Student: The target is the scorpion beta-mammal toxin Css4: MNSLLMITACLALVGTVWAKEGYLVNSYTGCKFECFKLGDNDYCLRECRQQYGKGSGGYCYAFGCWCTHLYEQAVVWPLPNKTCNGK

The starting binder is a nanobody, numbered sequentially along its chain: EVQLVESGGGLVQPGGSLTLSCAASGFTVSGEIFAWYRQAPGKKRELVAGIRLNGGTKYMDSVKGRFTISRDNAKNSVYLQMNSLRAEDTAVYYCATVLLGGPRLEVVWGQGTLVTVSS

Backbone model:
């Protein structure tokens, strides 16, 4: 196997790992980050990048910040064993 | 059976006031996200005001201090109080929420109510 095939295979694996998407979640409360400007949304982009890194994207989907281009291990809404019940 | 119905639009002079209502049926407004949007002729629909799950509010800059969004759980309604109206506020106003009905999230829109500000 030449090094080009190994590099190509590694890039393919990294690309598929960075395909995760999901709602930005507050790990303390279990709640989504709310937004009102649907679609392109600077707040959602900024918050997604703050939590998941500058390679991630973000926009407002159904009143929640939706983050894109995430690592597979990124934690997104809903949290295991925690629900948004900040009552 | 889920529905949002806007009302309260009409013709008003500059400097006047209107209260828009968004009546919900088929679900309760308590603990739900709501927002008002407006669309003027030839323009994109734009956010006017929103009310968060915790009751916190957000306004576009041009309406801050003039418009107030509120929720009335007893009447199962959301309101937009509009004061000091200007010609640039002329638009069709829509309320919207999101529902977890069935297996998918959906943004639910009302039919819209026309506000005309004219001298």
């Amino acid at each position: 196997m030449n090094s080009l095939l190994m590099i190509t295979a590694c890039l393919a694996l990294v690309g598929t790992v960075w395909a995760k998407e999901g709602y930005l979640v507050n790990s303390y409360t279990g709640c989504k980050f709310e937004c009102f400007k649907l679609g392109d949304n600077d707040y959602c982009l900024r918050e997604c990048r703050q939590q998941y890194g500058k390679g991630s994207g973000g926009y407002c989907y159904a009143f929640g910040c939706w983050c894109t281009h995430l690592y597979e291990q990124a934690v997104v809404w809903p949290l295991p064993n925690k629900t948004c019940n900040g009552k | 059976e889920v529905q949002l119905v806007e009302s309260g639009g009409g013709l008003v002079q500059p400097g006047g006031s209107l209260t828009l209502s968004c009546a919900a049926s088929g679900f309760t407004v308590s603990g739900e996200i709501f927002a008002w949007y407006r669309q003027a002729p030839g323009k994109k629909r734009e956010l006017v005001a929103g009310i968060r799950l915790n009751g916190g509010t957000k306004y576009m800059d041009s309406v801050k201090g003039r418009f107030t969004i509120s929720r009335d759980n007893a009447k199962n309604s959301v309101y937009l109080q509009m004061n000091s109206l200007r010609a640039e506020d002329t638009a069709v106003y829509y309320c919207a929420t999101v529902l977890l009905g069935g297996p998918r999230l959906e943004v639910v829109w009302g039919q819209g109510t026309l506000v005309t500000v004219s001298s």

Where do they meet?

Tutor: Mainly at the toxin's loops, where Phe36, Leu38, Ala62 and Phe63 offer a hydrophobic surface, with Glu34 and Tyr23 nearby. All structures and binding outcomes here are computed, not measured.

Student: The first round is Ile33Asp in the binder's CDR1, where isoleucine lies against target Glu34, Phe36 and Phe63. What is the expected outcome?

Tutor: Probably greatly diminished binding, with no reliable pose. A carboxylate likely sits badly between aromatic rings and another acid.

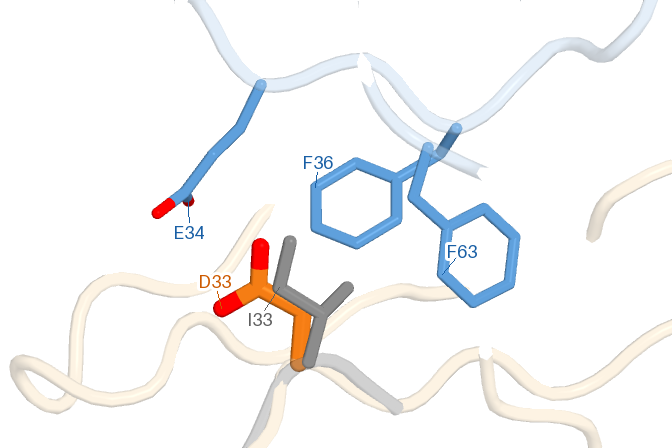
Ile33Asp overlaid on the starting pose near target Glu34, Phe36 and Phe63, with the old side chain gray, the new orange and target residues blue. In every panel, a dashed line is a polar contact in that particular model; only those that persist from model to model count as bonds in the text.

Student: Arg52Phe/Thr97Leu changes a CDR2 arginine touching target Glu34 and Phe36, and a CDR3 threonine grazing Phe63. Gain, loss or wash?

Tutor: A large predicted loss. The binder's placement becomes uncertain, and neither mutation can be blamed alone.

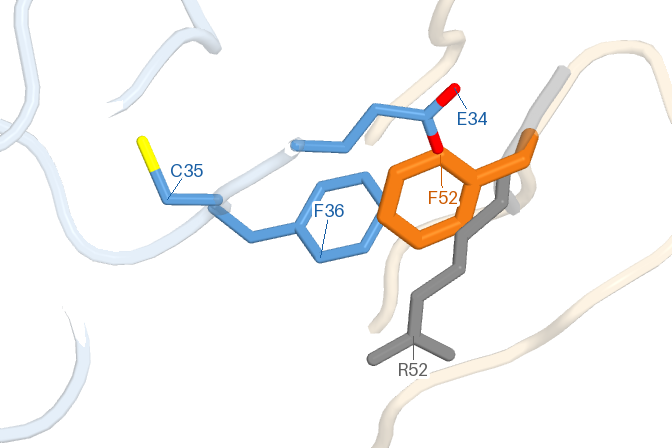
Arg52Phe overlaid on the starting pose, near target Glu34, Cys35 and Phe36.

Student: Gly50 in CDR2 just brushes target Phe36. What does Gly50Ile do to the strength of the complex?

Tutor: It weakens it sharply in the prediction, leaving no dependable pose. A side chain branching so near the backbone may crowd that ring.

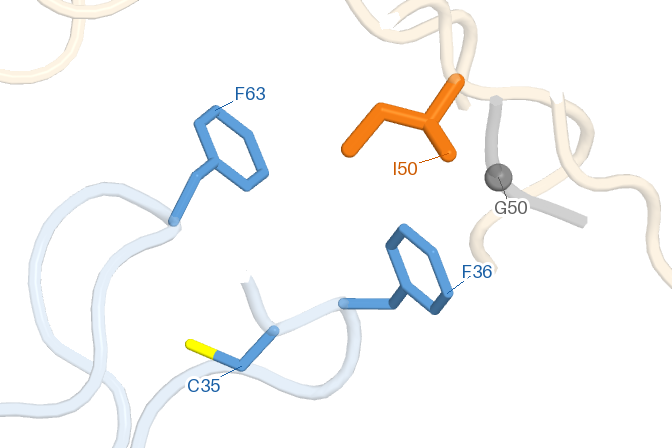
Gly50Ile beside target Cys35, Phe36 and Phe63.

Student: Gly50Met/Ala96Trp changes that glycine and a CDR3 alanine skimming target Phe63. What should I expect?

Tutor: Probably much poorer binding, without a settled pose. The combined bulk may not fit.

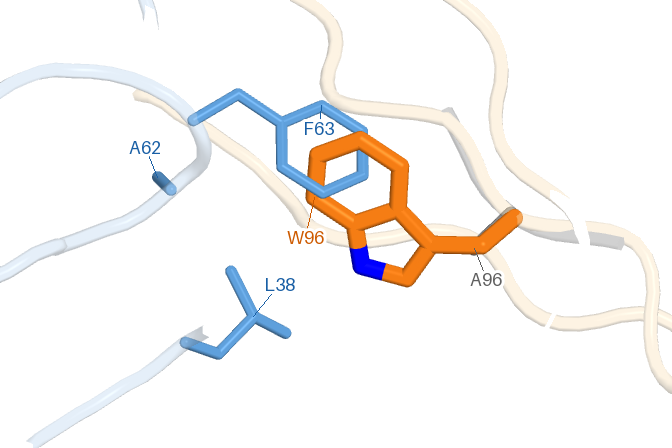
Ala96Trp overlaid on the starting pose, near target Leu38, Ala62 and Phe63.

Student: Ile33His/Leu105Tyr alters the isoleucine beside the target's phenylalanines and a CDR3 leucine resting on target Tyr23. Gain, loss or wash?

Tutor: A heavy computed loss, with no trustworthy contacts. Histidine may be too polar there, though the tyrosine could also contribute.

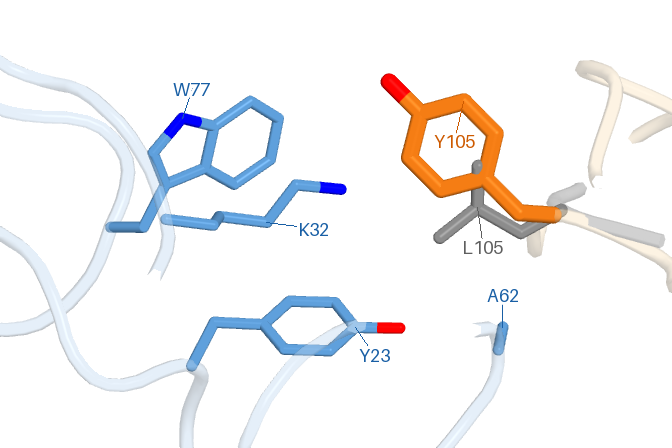
Leu105Tyr overlaid on the starting pose, near target Tyr23, Lys32, Ala62 and Trp77.

Student: In CDR1, Phe34 hardly reaches target Phe36, while Ala35 meets both Phe36 and Phe63. How does Phe34His/Ala35Val affect the complex?

Tutor: It is predicted to weaken it greatly, and no clear pose emerges. Valine may crowd the rings, or histidine may disturb the nanobody's core.

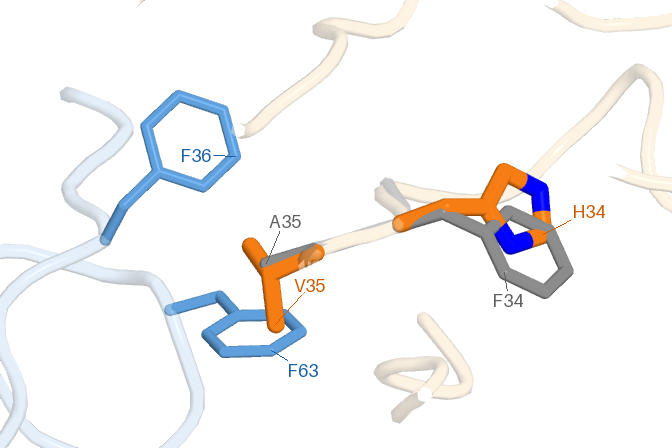
Phe34His/Ala35Val overlaid on the starting pose, near target Phe36 and Phe63.

Student: What is expected of Ile33Leu/Thr97Tyr, at positions respectively against and just within reach of target Phe63?

Tutor: Probably far weaker binding, with the placement unresolved. Leucine stays hydrophobic, so its shape or tyrosine's bulk could be responsible.

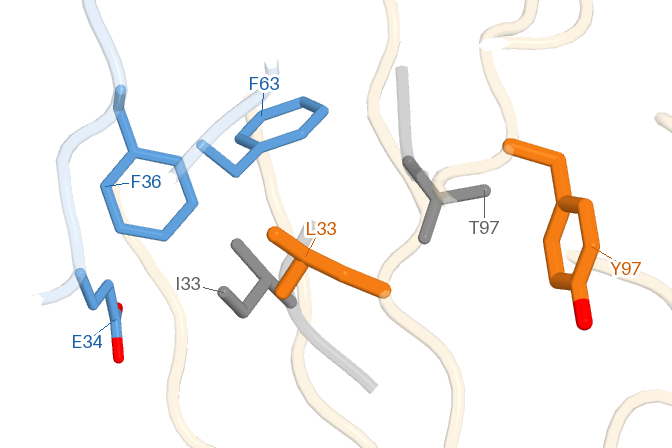
Ile33Leu/Thr97Tyr with target Glu34, Phe36 and Phe63.

Student: A quick check on Ile33Val/Thr97Asn, at those same positions: gain, loss or wash?

Tutor: A large modelled loss, again lacking a firm pose. Valine may cover the target's rings less well, but asparagine's effect cannot be separated.

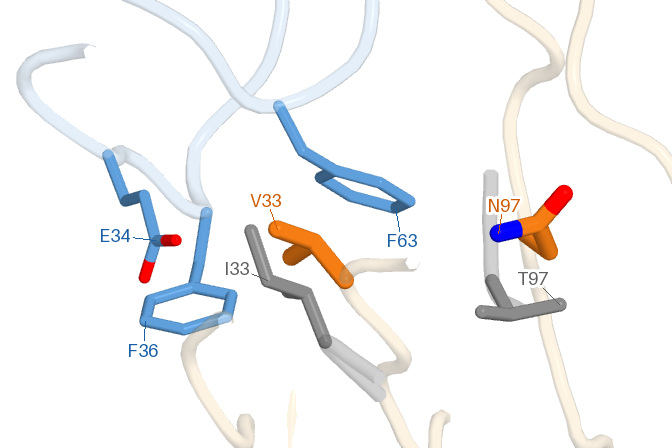
Ile33Val/Thr97Asn with target Glu34, Phe36 and Phe63.

Student: Ala96Met replaces only the alanine skimming target Phe63. What happens to the complex?

Tutor: It is predicted to weaken, though less drastically. The pose is uncertain; perhaps there is little room for a long side chain.

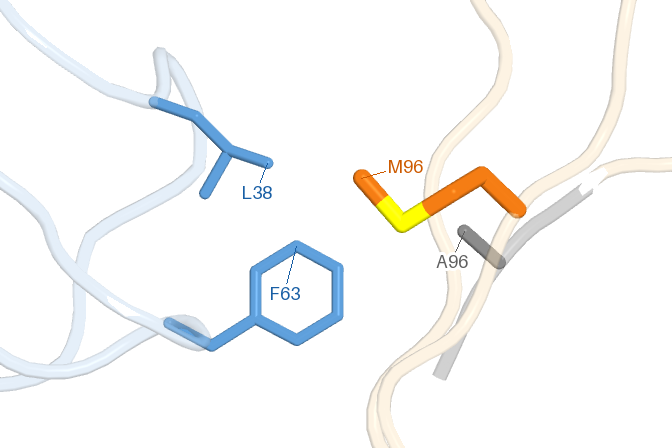
Ala96Met beside target Leu38 and Phe63.

Student: Ile33Met/Gly50Glu changes the isoleucine against target Phe36 and the glycine brushing it. What is the expected outcome?

Tutor: Probably about unchanged binding, so the starting design remains the parent. Met33 keeps the contacts with target Glu34, Phe36 and Phe63. Glu50 now leans on Phe36, while binder Lys58 loses touch with it. Position 50 can apparently accept a longer, flexible side chain, at least alongside Met33.

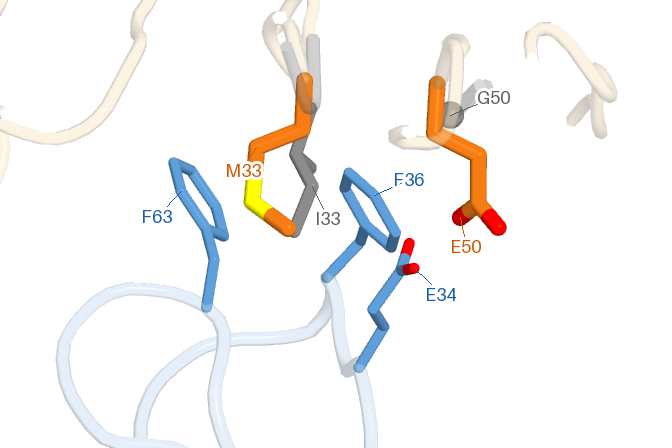
Ile33Met/Gly50Glu with target Glu34, Phe36 and Phe63.

Student: Ala35Ile replaces the alanine meeting target Phe36 and Phe63. Gain, loss or wash?

Tutor: A large predicted loss, with no convincing pose. This single mutation suggests that the rings leave room for little beyond a methyl group.

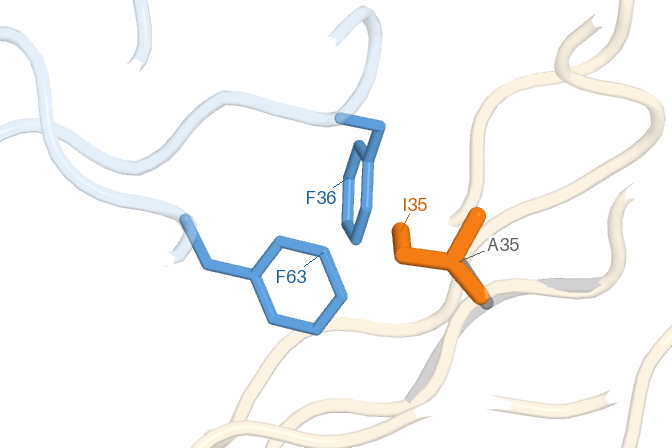
Ala35Ile overlaid on the parent's pose, near target Phe36 and Phe63.

Student: Ile33Phe/Leu53Arg changes a CDR1 and a CDR2 residue, both touching target Glu34. What does that do to the complex?

Tutor: It weakens it, by prediction, and leaves the pose in doubt. Arginine could in principle pair with the glutamate, but phenylalanine may be too bulky.

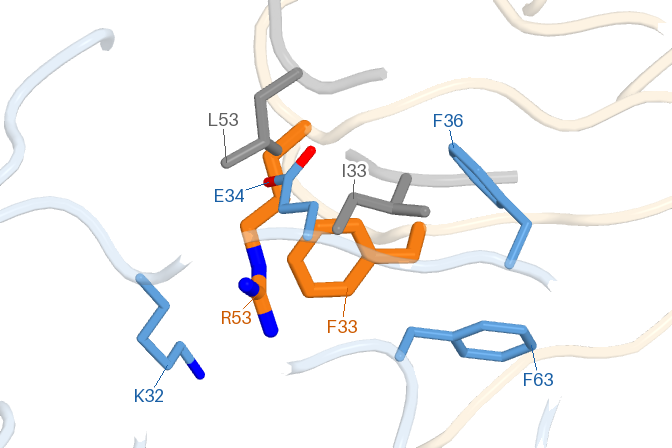
Ile33Phe/Leu53Arg with target Lys32, Glu34, Phe36 and Phe63.

Student: What should Gly50Ala/Arg52Val do, given that the glycine grazes target Phe36 and the arginine spans Glu34 and Phe36?

Tutor: Probably diminish binding greatly, with no reliable placement. Valine may be too short to replace arginine's packing, though alanine may matter too.

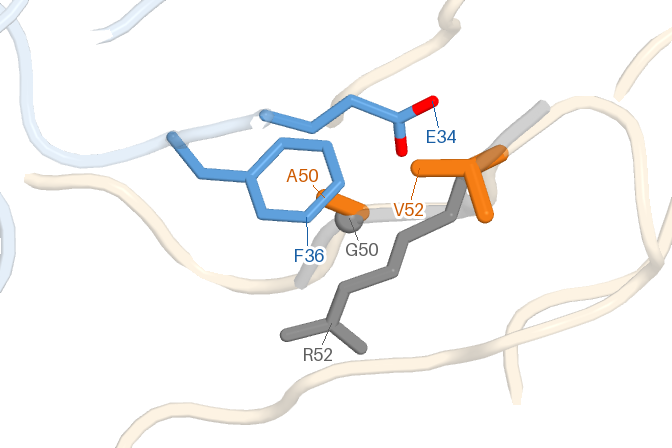
Gly50Ala/Arg52Val overlaid on the parent's pose, near target Glu34 and Phe36.

Student: Leu105Asp replaces the CDR3 leucine resting on target Tyr23. Gain, loss or wash?

Tutor: A large predicted gain, and this becomes the parent. Asp105 still lies against Tyr23, but also hydrogen-bonds to it, forms a salt bridge with target Lys32 and makes a backbone hydrogen bond to target Tyr61. This patch seems to reward a carboxylate, which can satisfy polar groups that leucine's side chain cannot.

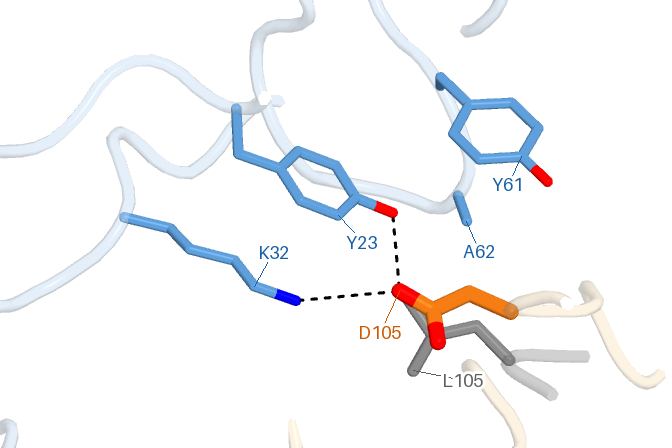
Leu105Asp among target Tyr23, Lys32, Tyr61 and Ala62.

Student: In this parent, CDR1's Glu32 forms a salt bridge with target Lys87, and binder Leu53 meets target Glu34 through packing and a backbone hydrogen bond. What does Glu32Lys/Leu53Ser do to the complex?

Tutor: It strengthens it in the prediction, and both mutations carry forward. Ser53 keeps the backbone bond and adds a side-chain hydrogen bond to Glu34. The binder's new Lys32 finds no steady partner, and its Arg52 slips off Glu34. A hydroxyl plausibly suits that acid better than leucine does, but neither mutation appears alone.

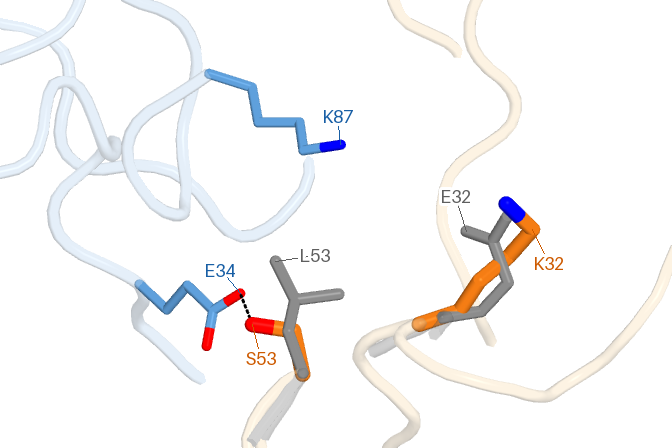
Glu32Lys/Leu53Ser with target Glu34 and Lys87.

Student: CDR2's Arg52 and Lys58 both now lie against target Phe36. What is the expected outcome of Arg52Tyr/Lys58Tyr?

Tutor: Probably improved binding, making this the parent. Both tyrosines contact Phe36, and Tyr52 also reaches target Glu34. Aromatic rings likely enclose phenylalanine better than flexible, charged chains, although the credit belongs to the pair. This also cautions against blaming the ring alone in Arg52Phe/Thr97Leu.

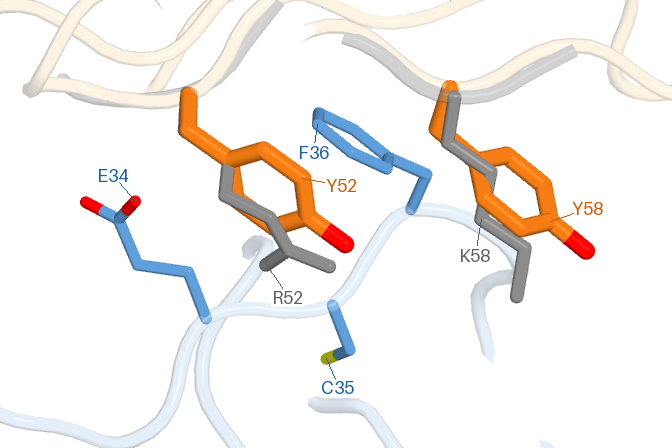
Arg52Tyr/Lys58Tyr with target Glu34, Cys35 and Phe36.

Student: Tyr52Trp/Ser53Lys replaces that tyrosine on target Glu34 and Phe36, and the serine hydrogen-bonded to Glu34. Gain, loss or wash?

Tutor: A large predicted loss, so the parent stays. Trp52 touches the same residues, while Lys53 trades the hydrogen bonds for packing and a salt bridge with Glu34. The contacts don't fully explain such a drop; the lost bonds or tryptophan's bulk may contribute.

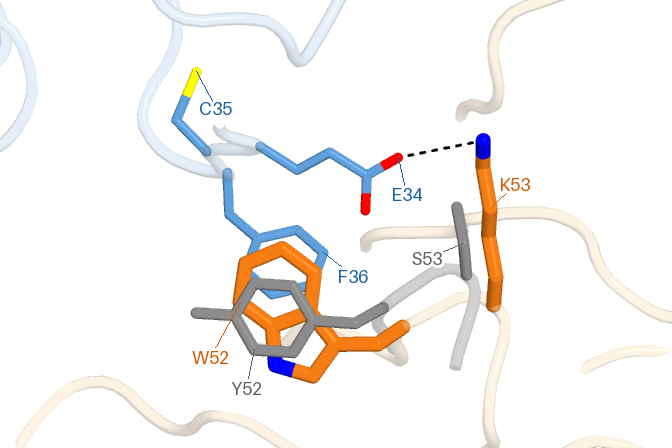
Tyr52Trp/Ser53Lys with target Glu34, Cys35 and Phe36.

Student: Which design ranks highest overall?

Tutor: The one carrying Glu32Lys/Arg52Tyr/Leu53Ser/Lys58Tyr/Leu105Asp, which has a confidently modelled interface and is predicted to bind far better than the start: EVQLVESGGGLVQPGGSLTLSCAASGFTVSGKIFAWYRQAPGKKRELVAGIYSNGGTYYMDSVKGRFTISRDNAKNSVYLQMNSLRAEDTAVYYCATVLLGGPRDEVVWGQGTLVTVSS

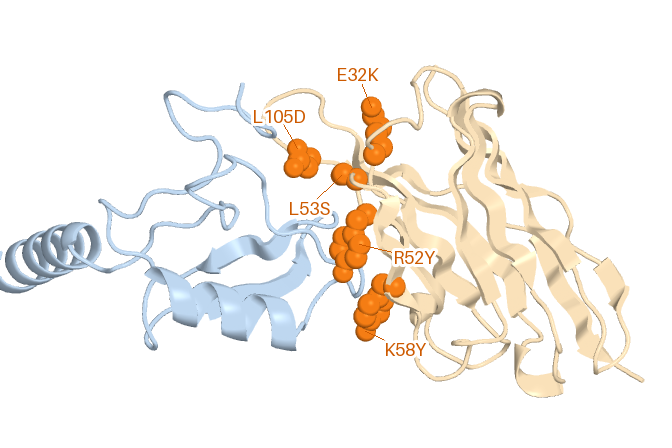
The whole final complex, with the target pale blue, the binder pale orange and side chains differing from the start as orange spheres.

Student: So what does this target want from a binder?

Tutor: The predictions favor a snug hydrophobic center with matched polar contacts around it. Binder Ile33, Leu47, Tyr52 and Tyr58 surround target Phe36, while binder Ile33, Ala35, Ala96, Val98 and Val107 cover target Phe63. Framework Tyr37 and Trp109 meet target Leu38, with Tyr37 also hydrogen-bonding to the toxin's backbone.

The clearest single preference is aspartate at 105, facing target Tyr23, Lys32 and Tyr61. Serine at 53, facing target Glu34, is favored together with lysine at binder position 32, as are paired tyrosines at 52 and 58.

The predictions also favor keeping 35 and 96 small, and 33 hydrophobic, as isoleucine or possibly methionine. They argue against aspartate at 33, isoleucine at 50, and tryptophan at 52 combined with lysine at 53.